# Reading an antibody interface with a DUF1798 protein

The target was a DUF1798 domain-containing protein from Staphylococcaceae.

Target sequence: MSRNASYSDYREMLEEIQRRYEQARAGYTFDFTTEIEPFLNKYKVLADQLQHIPTDDRLTETIREVMSDELMELLMSCHISRFSLKLYHEKYKYINMWVNHAGEEGLL

Starting antibody Fv, with heavy (HC) and light (LC) chains each numbered sequentially: VH: QVQLVQSGAEVKKPGASVKVSCKASGYTFTDYPIHWVRQAPGQGLEWVGWIDPEDGDTFYAQKFRGRVTMTRDTSISTAYMELSRLRSDDTAVYYCARLPDYSSVVTGGNVPWGRGTLVTVSS VL: QAVLTQPPSVSGAPGQRVTISCTGSSSNPWLFIRVHWYQQLPGTAPKLLIYENRKRLSGVPDRFSGSKSGTSASLAITGLQAEDEADYYCQSFDIFKEISVFGGGTQLTVL

A model of the two together, with the target as the first chain:
């Protein structure tokens, strides 16, 4: 039985990431054991899946590997108030663009 | 063009303090943390701490807490590291550098290290 | 305290492939999300070669490559050349503790 995450699962994850970063920027300090680690464990599966989705002429094997690493970084850094707003938006935009491409092309 | 220029070598006695400077040029000083890394003769790299030049906030390795103070002067794009109560085993080359941290490393090859400042502590 | 462990030395003949490992404790897997590699030639400051696991800095030959798996990272050098004789360090940033961690360094000798 397949357990592959769907495009809508990735959209939900991206919304949760943004909510976490908004909280961090507002001064909320997340507890690692009860808040951060469960969040990371929940969404690591989605990052791991990106390494194995089909490729096309734009979403190459190299980009697929970079996406997975960038997503794991964003899942961690969205909890950190010092994580730059500029860098957050750049990484979020990068992941969002490729997730949308993968959804549009039926790769997710 | 992007560079970090450090102050010159220092010779100190045990118990003294040393303050090393690191002047940045070729980029916006307040956009990137400045890290300090030292290397004793024949030894590996040892991270000392970092300063955020924008707000002056600092993070130190536990080994140096209570002895190290990092500051900056944004008007001259300069970071400082002061190490107090010097011991002979503080003899090292002290580097300032931009390091990969919050993934803020500039892509395209501009990840400067200073040339290092030799601090010698001898009786 | 987080530790990155490297072999103290490795060696190879010209033209060969060598690898340098960087390993850590399984109790801190988040440290290995992004690993960076430096070359230090004698008497000089370290130079970043590989950042974010596998990205080569501009001007670094493609015979240098990085990889990771779990709590282990590797720097590979193919087509080994005499000028590759240097010390090599791995480094990561612990984003939750907000500190940098360096490996102990590896001395590469070209035979």

Every structure and binding effect described here was predicted by computation rather than measured.

## Trial 1: HC F59Y

HC F59, in CDR-H2, only grazed target R82. Swapping it for tyrosine brought no appreciable predicted change, so the starting design stayed. Tyrosine made no lasting contact, suggesting that its added hydroxyl had no partner.

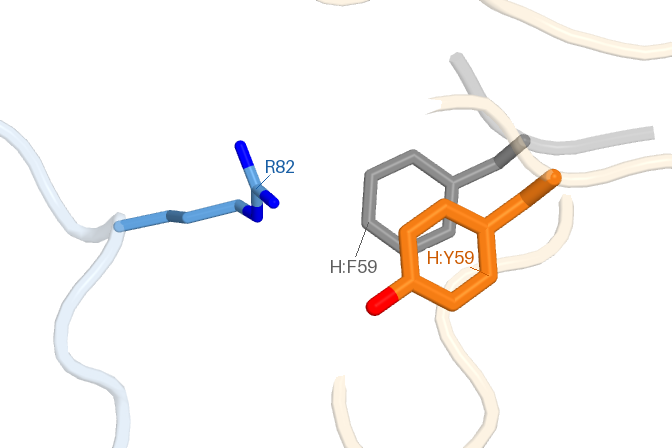
HC F59Y near target R82, with the old side chain gray, the new one orange and the target residue blue. Dashes in these pictures mark polar contacts in a single prediction; the text follows the consensus of the predictions, so the two can differ.

## Trial 2: HC F59D and LC R54N/F96W

HC F59 brushed target R82, LC R54 in CDR-L2 formed salt bridges with target E65 and D69, and LC F96 in CDR-L3 lay against target F32, I36, L40, M76 and I80. Taking on these swaps resulted in a loss of predicted binding.

Asparagine lost both bridges, tryptophan lost target L40, and aspartate still only brushed target R82. HC D52 and D55 also lost their bridges to that arginine. The missing charge pairs probably mattered, though no single swap could be blamed.

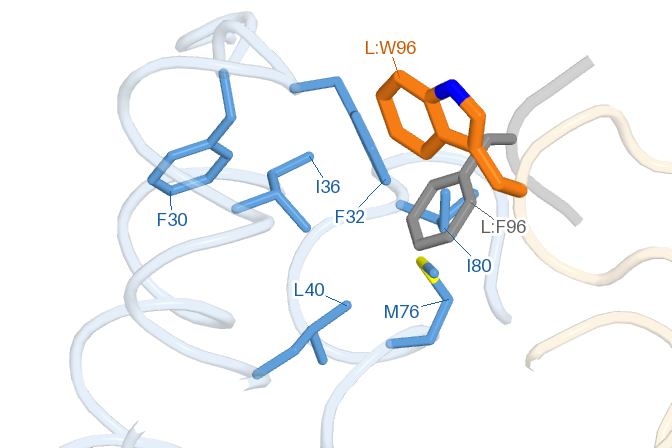
LC F96W with target F32, I36, L40, M76 and I80.

## Trial 3: LC E52F

LC E52, in CDR-L2, sat near the similarly negative target E70. The swap was worth a look because it left predicted binding about level. Phenylalanine merely skimmed target D69, and removing the apparent repulsion was not enough to displace the starting design.

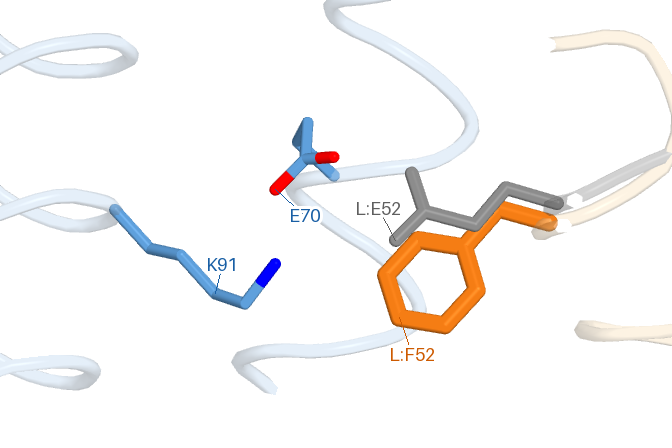
LC E52F with target E70 and K91.

## Trial 4: LC P29V

LC P29, in CDR-L1, had no consistent contact with the target. When valine was modeled there, the complex was stabilized, and this became the best design so far.

Valine packed against target F32. LC N28 gained a hydrogen bond to target E37, and LC F32 settled against target L40 and K44. Meanwhile, LC W30 left target F32 and L40, and LC F96 also left that leucine. Proline restricts the backbone, so replacing it may have let the loop reseat itself.

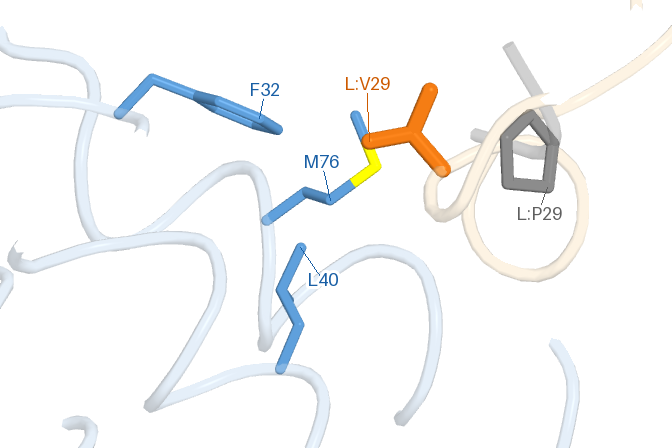
LC P29V with target F32, L40 and M76.

## Trial 5: HC P33Y and LC I33Q/R34S

HC P33, in CDR-H1, had no regular target partner. In CDR-L1, LC I33 grazed target M76, while LC R34 formed a salt bridge with target E73 but lay near the positive target K91. The prediction was an improvement on the best design so far, and all three swaps were carried forward.

Tyrosine hydrogen-bonded to target R82, glutamine rested against target M76, and serine hydrogen-bonded to target E73, although LC E98 lost a bridge to target R82. The new contacts or reduced repulsion could have contributed, but their effects were not separated.

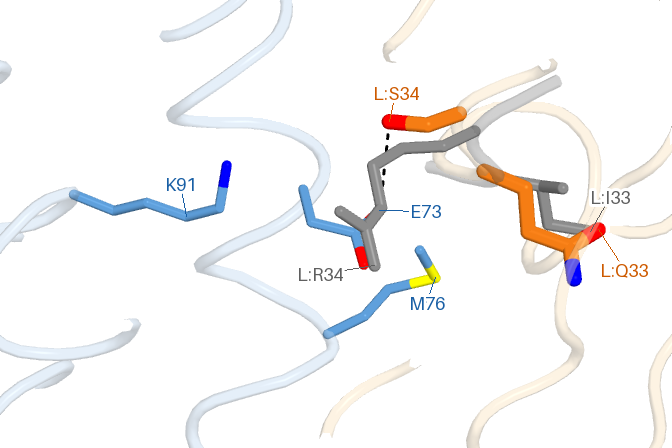
LC I33Q/R34S with target E73, M76 and K91.

## Trial 6: LC S34H/N53D/R54H

LC S34 hydrogen-bonded to target E73. In CDR-L2, LC N53 hydrogen-bonded to target D69, and LC R54 paired with target E65 and D69. Adopting these swaps produced a large loss of predicted binding.

The binder shifted on the target. LC H34 kept the hydrogen bond, but LC D53 lost contact, LC H54 scarcely reached target D69, and HC Y33 lost its bond to target R82. Adding negative charge while removing positive charge probably suited this acidic patch poorly.

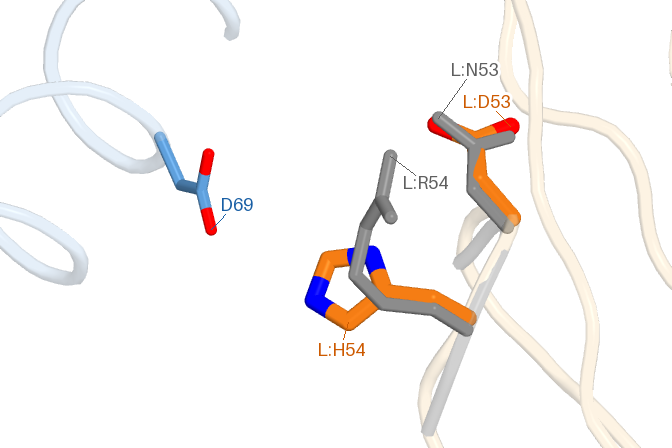
LC N53D/R54H near target D69, with the old binder laid onto the new pose.

## Trial 7: LC E98G

LC E98, in CDR-L3, made only glancing contact with target R82. This swap deserved attention because it improved predicted binding, and it joined the best design so far. Glycine had no stable target contact, so the contacts did not explain the gain.

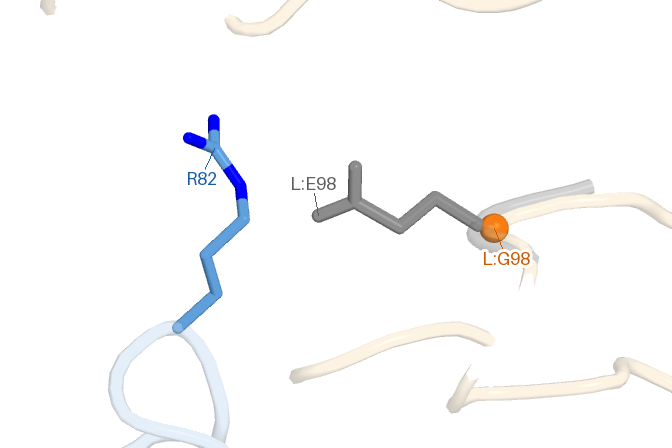
LC E98G near target R82.

## Trial 8: HC D55A

HC D55, in CDR-H2, had originally formed a salt bridge with target R82 but now hardly reached it. When alanine was modeled, the complex was essentially unaffected, and the swap was not kept. Alanine made no lasting contact, suggesting that this aspartate had become dispensable.

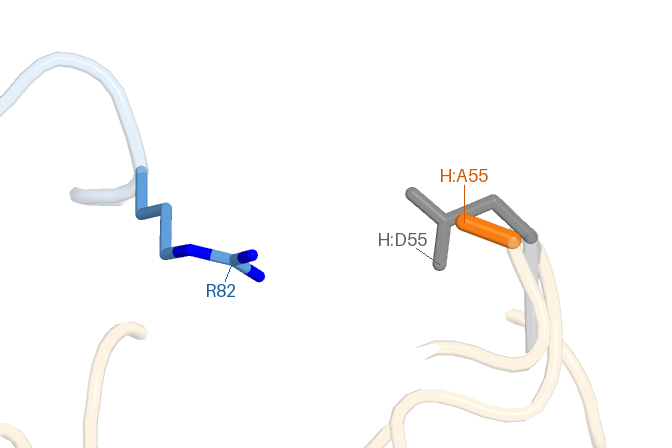
HC D55A near target R82.

## Trial 9: LC F32M/Q33L/N53Y

LC F32 nestled against target L40, K44, M72, L75 and M76. LC Q33 touched target M76, and LC N53 hydrogen-bonded to target D69. The computed result was a regression from the best design so far.

Leucine packed against target M72 and M76, and tyrosine preserved the hydrogen bond, but methionine found no firm contact. LC N28, V29 and L31 also lost interactions. Losing the aromatic ring may have unsettled CDR-L1, although that swap was not tested alone.

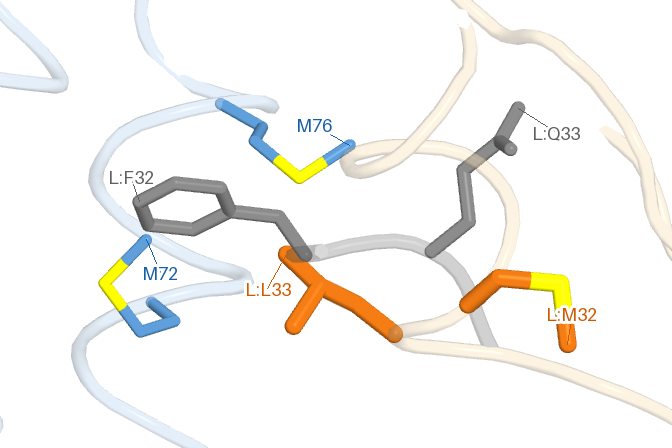
LC F32M/Q33L with target M72 and M76, with the old binder laid onto the new pose.

## Trial 10: LC V29F/E52R/I95Y

LC V29 touched target F32, LC E52 paired with target K91 while sitting near target E70, and LC I95 in CDR-L3 rested on target S77 and I80. With these swaps, the binder suffered a large loss of predicted binding.

Phenylalanine moved to target M76, and both it and LC F96 lacked packing against target F32. Arginine bridged to target E70 but approached the like-charged target K91. Tyrosine added contacts with target E73 and F83. The larger side chains may have disrupted the existing fit despite these additions.

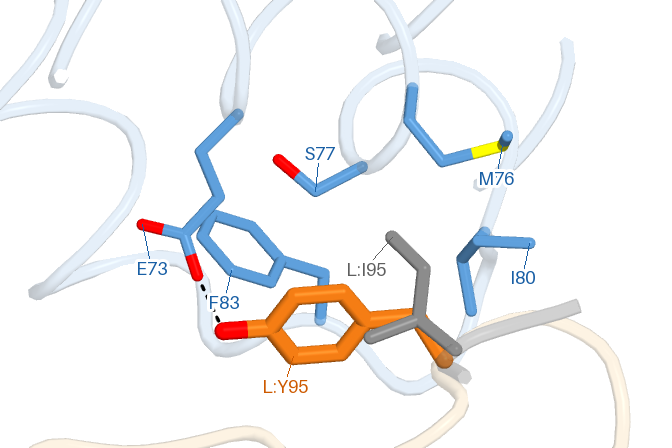
LC I95Y with target E73, M76, S77, I80 and F83.

## Trial 11: LC R54K

LC R54 lay against target E65 and V66 and formed salt bridges with target E65 and D69. The swap was instructive because it impaired predicted binding while preserving charge.

Lysine kept only the bridge to target D69, and LC E52 lost its bridge to target K91. Arginine's broad guanidinium group probably spanned the two acids in a way that lysine's single amino group could not.

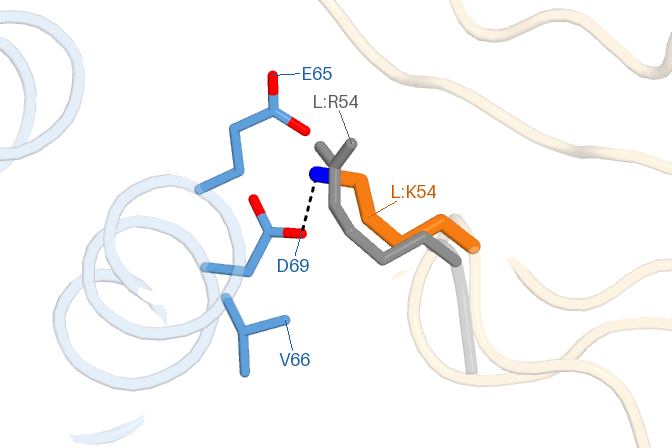
LC R54K with target E65, V66 and D69.

## Trial 12: HC S103Q

HC S103, in CDR-H3, lightly touched target S84 and L87. The prediction for glutamine was no real change from the best design so far, which was retained. The longer side chain touched the same residues just as lightly, so extra reach apparently offered little.

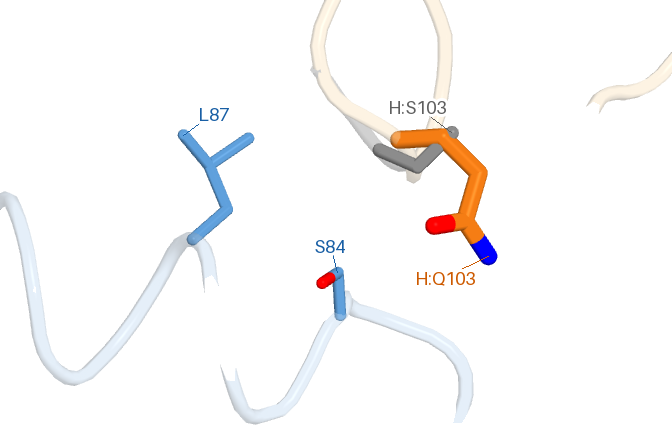
HC S103Q with target S84 and L87.

## Trial 13: HC S103T

HC S103, still at the fringe of target S84 and L87, was next swapped for threonine. The binder showed about the same predicted binding, and serine stayed. Threonine did pack against target S84, but that contact was probably too minor to matter.

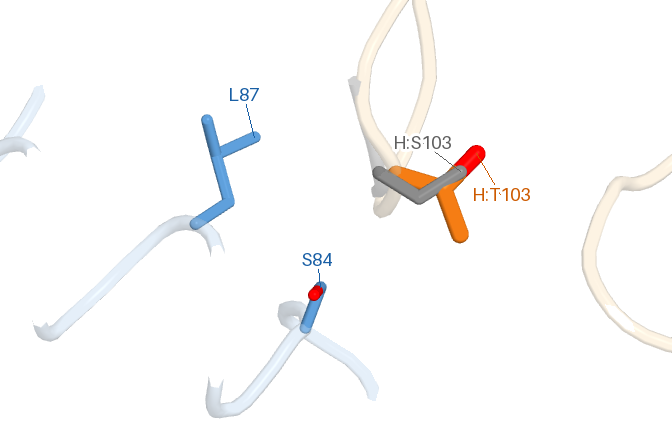
HC S103T with target S84 and L87.

## Trial 14: LC F32Y

LC F32 covered target L40, K44, M72, L75 and M76. This swap was informative because it did not move predicted binding appreciably, and phenylalanine stayed.

Tyrosine retained the packing except at target M76 and added a hydrogen bond to the backbone of target L40. The shared aromatic ring probably did most of the work.

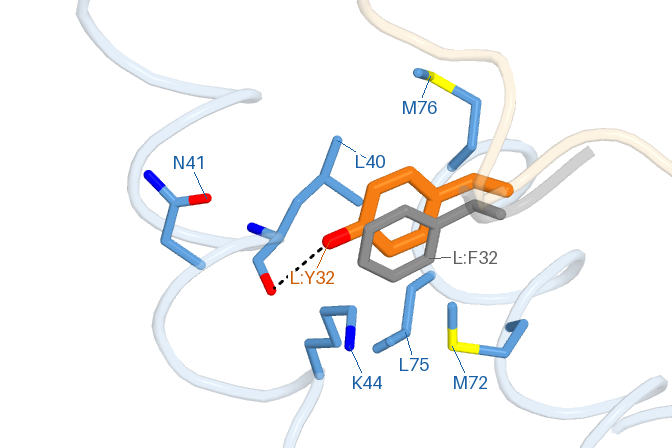
LC F32Y with target L40, N41, K44, M72, L75 and M76.

## Trial 15: HC S103Q and LC F32R/E52D

HC S103 skimmed target S84 and L87, LC F32 occupied its largely hydrophobic patch, and LC E52 bridged to target K91. When these swaps were modeled, the complex was destabilized.

Glutamine remained peripheral, arginine packed only against target M72, and aspartate lost the bridge while staying near target E70. Since HC S103Q had been neutral alone, the LC swaps were the likelier cause, through lost packing, lost charge pairing or both.

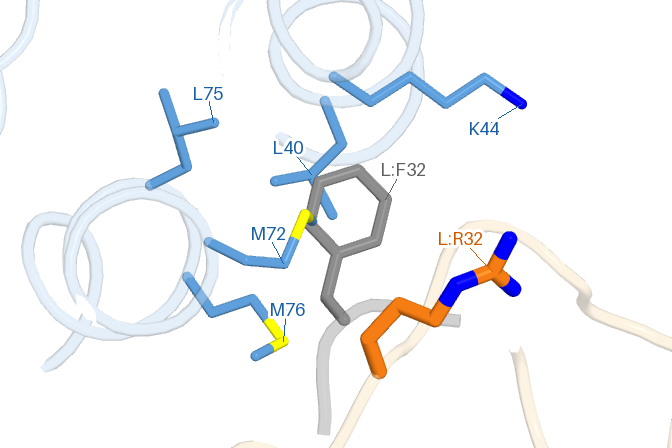
LC F32R with target L40, K44, M72, L75 and M76.

## The overall best design

The design from trial 7 was the best overall, with far better predicted binding than the start. It carried HC P33Y and LC P29V/I33Q/R34S/E98G, and its interface was modeled with confidence.

Final sequence: VH: QVQLVQSGAEVKKPGASVKVSCKASGYTFTDYYIHWVRQAPGQGLEWVGWIDPEDGDTFYAQKFRGRVTMTRDTSISTAYMELSRLRSDDTAVYYCARLPDYSSVVTGGNVPWGRGTLVTVSS VL: QAVLTQPPSVSGAPGQRVTISCTGSSSNVWLFQSVHWYQQLPGTAPKLLIYENRKRLSGVPDRFSGSKSGTSASLAITGLQAEDEADYYCQSFDIFKGISVFGGGTQLTVL

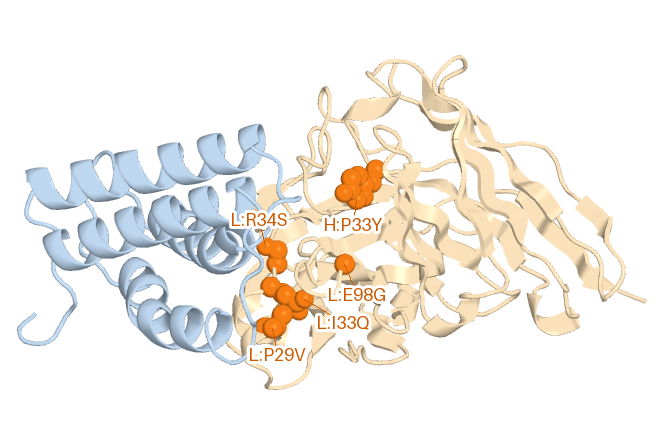
The whole final complex, with the target pale blue, the binder pale orange and side chains differing from the start as orange spheres.

## What the predictions favored

The predictions favored an aromatic ring at LC 32, either phenylalanine or tyrosine, against the patch around target L40, M72 and L75. Nearby hydrophobic packing came from LC V29 on target F32, LC I95 on target S77 and I80, and LC F96 on target F32, I36, M76 and I80. Valine outperformed proline at LC 29, and glycine outperformed glutamate at LC 98 for unclear reasons.

The acidic target helix favored arginine at LC 54 for target E65 and D69, accompanied by LC N53 at target D69 and LC K55 at target E70. Target R82 was held by the acids HC D52 and D57 and the tyrosines HC Y33 and Y102. HC Y33 and the polar LC Q33 and S34 were supported only as a set.

Single swaps at HC 55, 59 and 103 offered little. The predictions argued against replacing LC R54, even with lysine, and against combinations that removed the ring at LC 32, put an acid beside target D69, or enlarged LC 29, 52 and 95 together.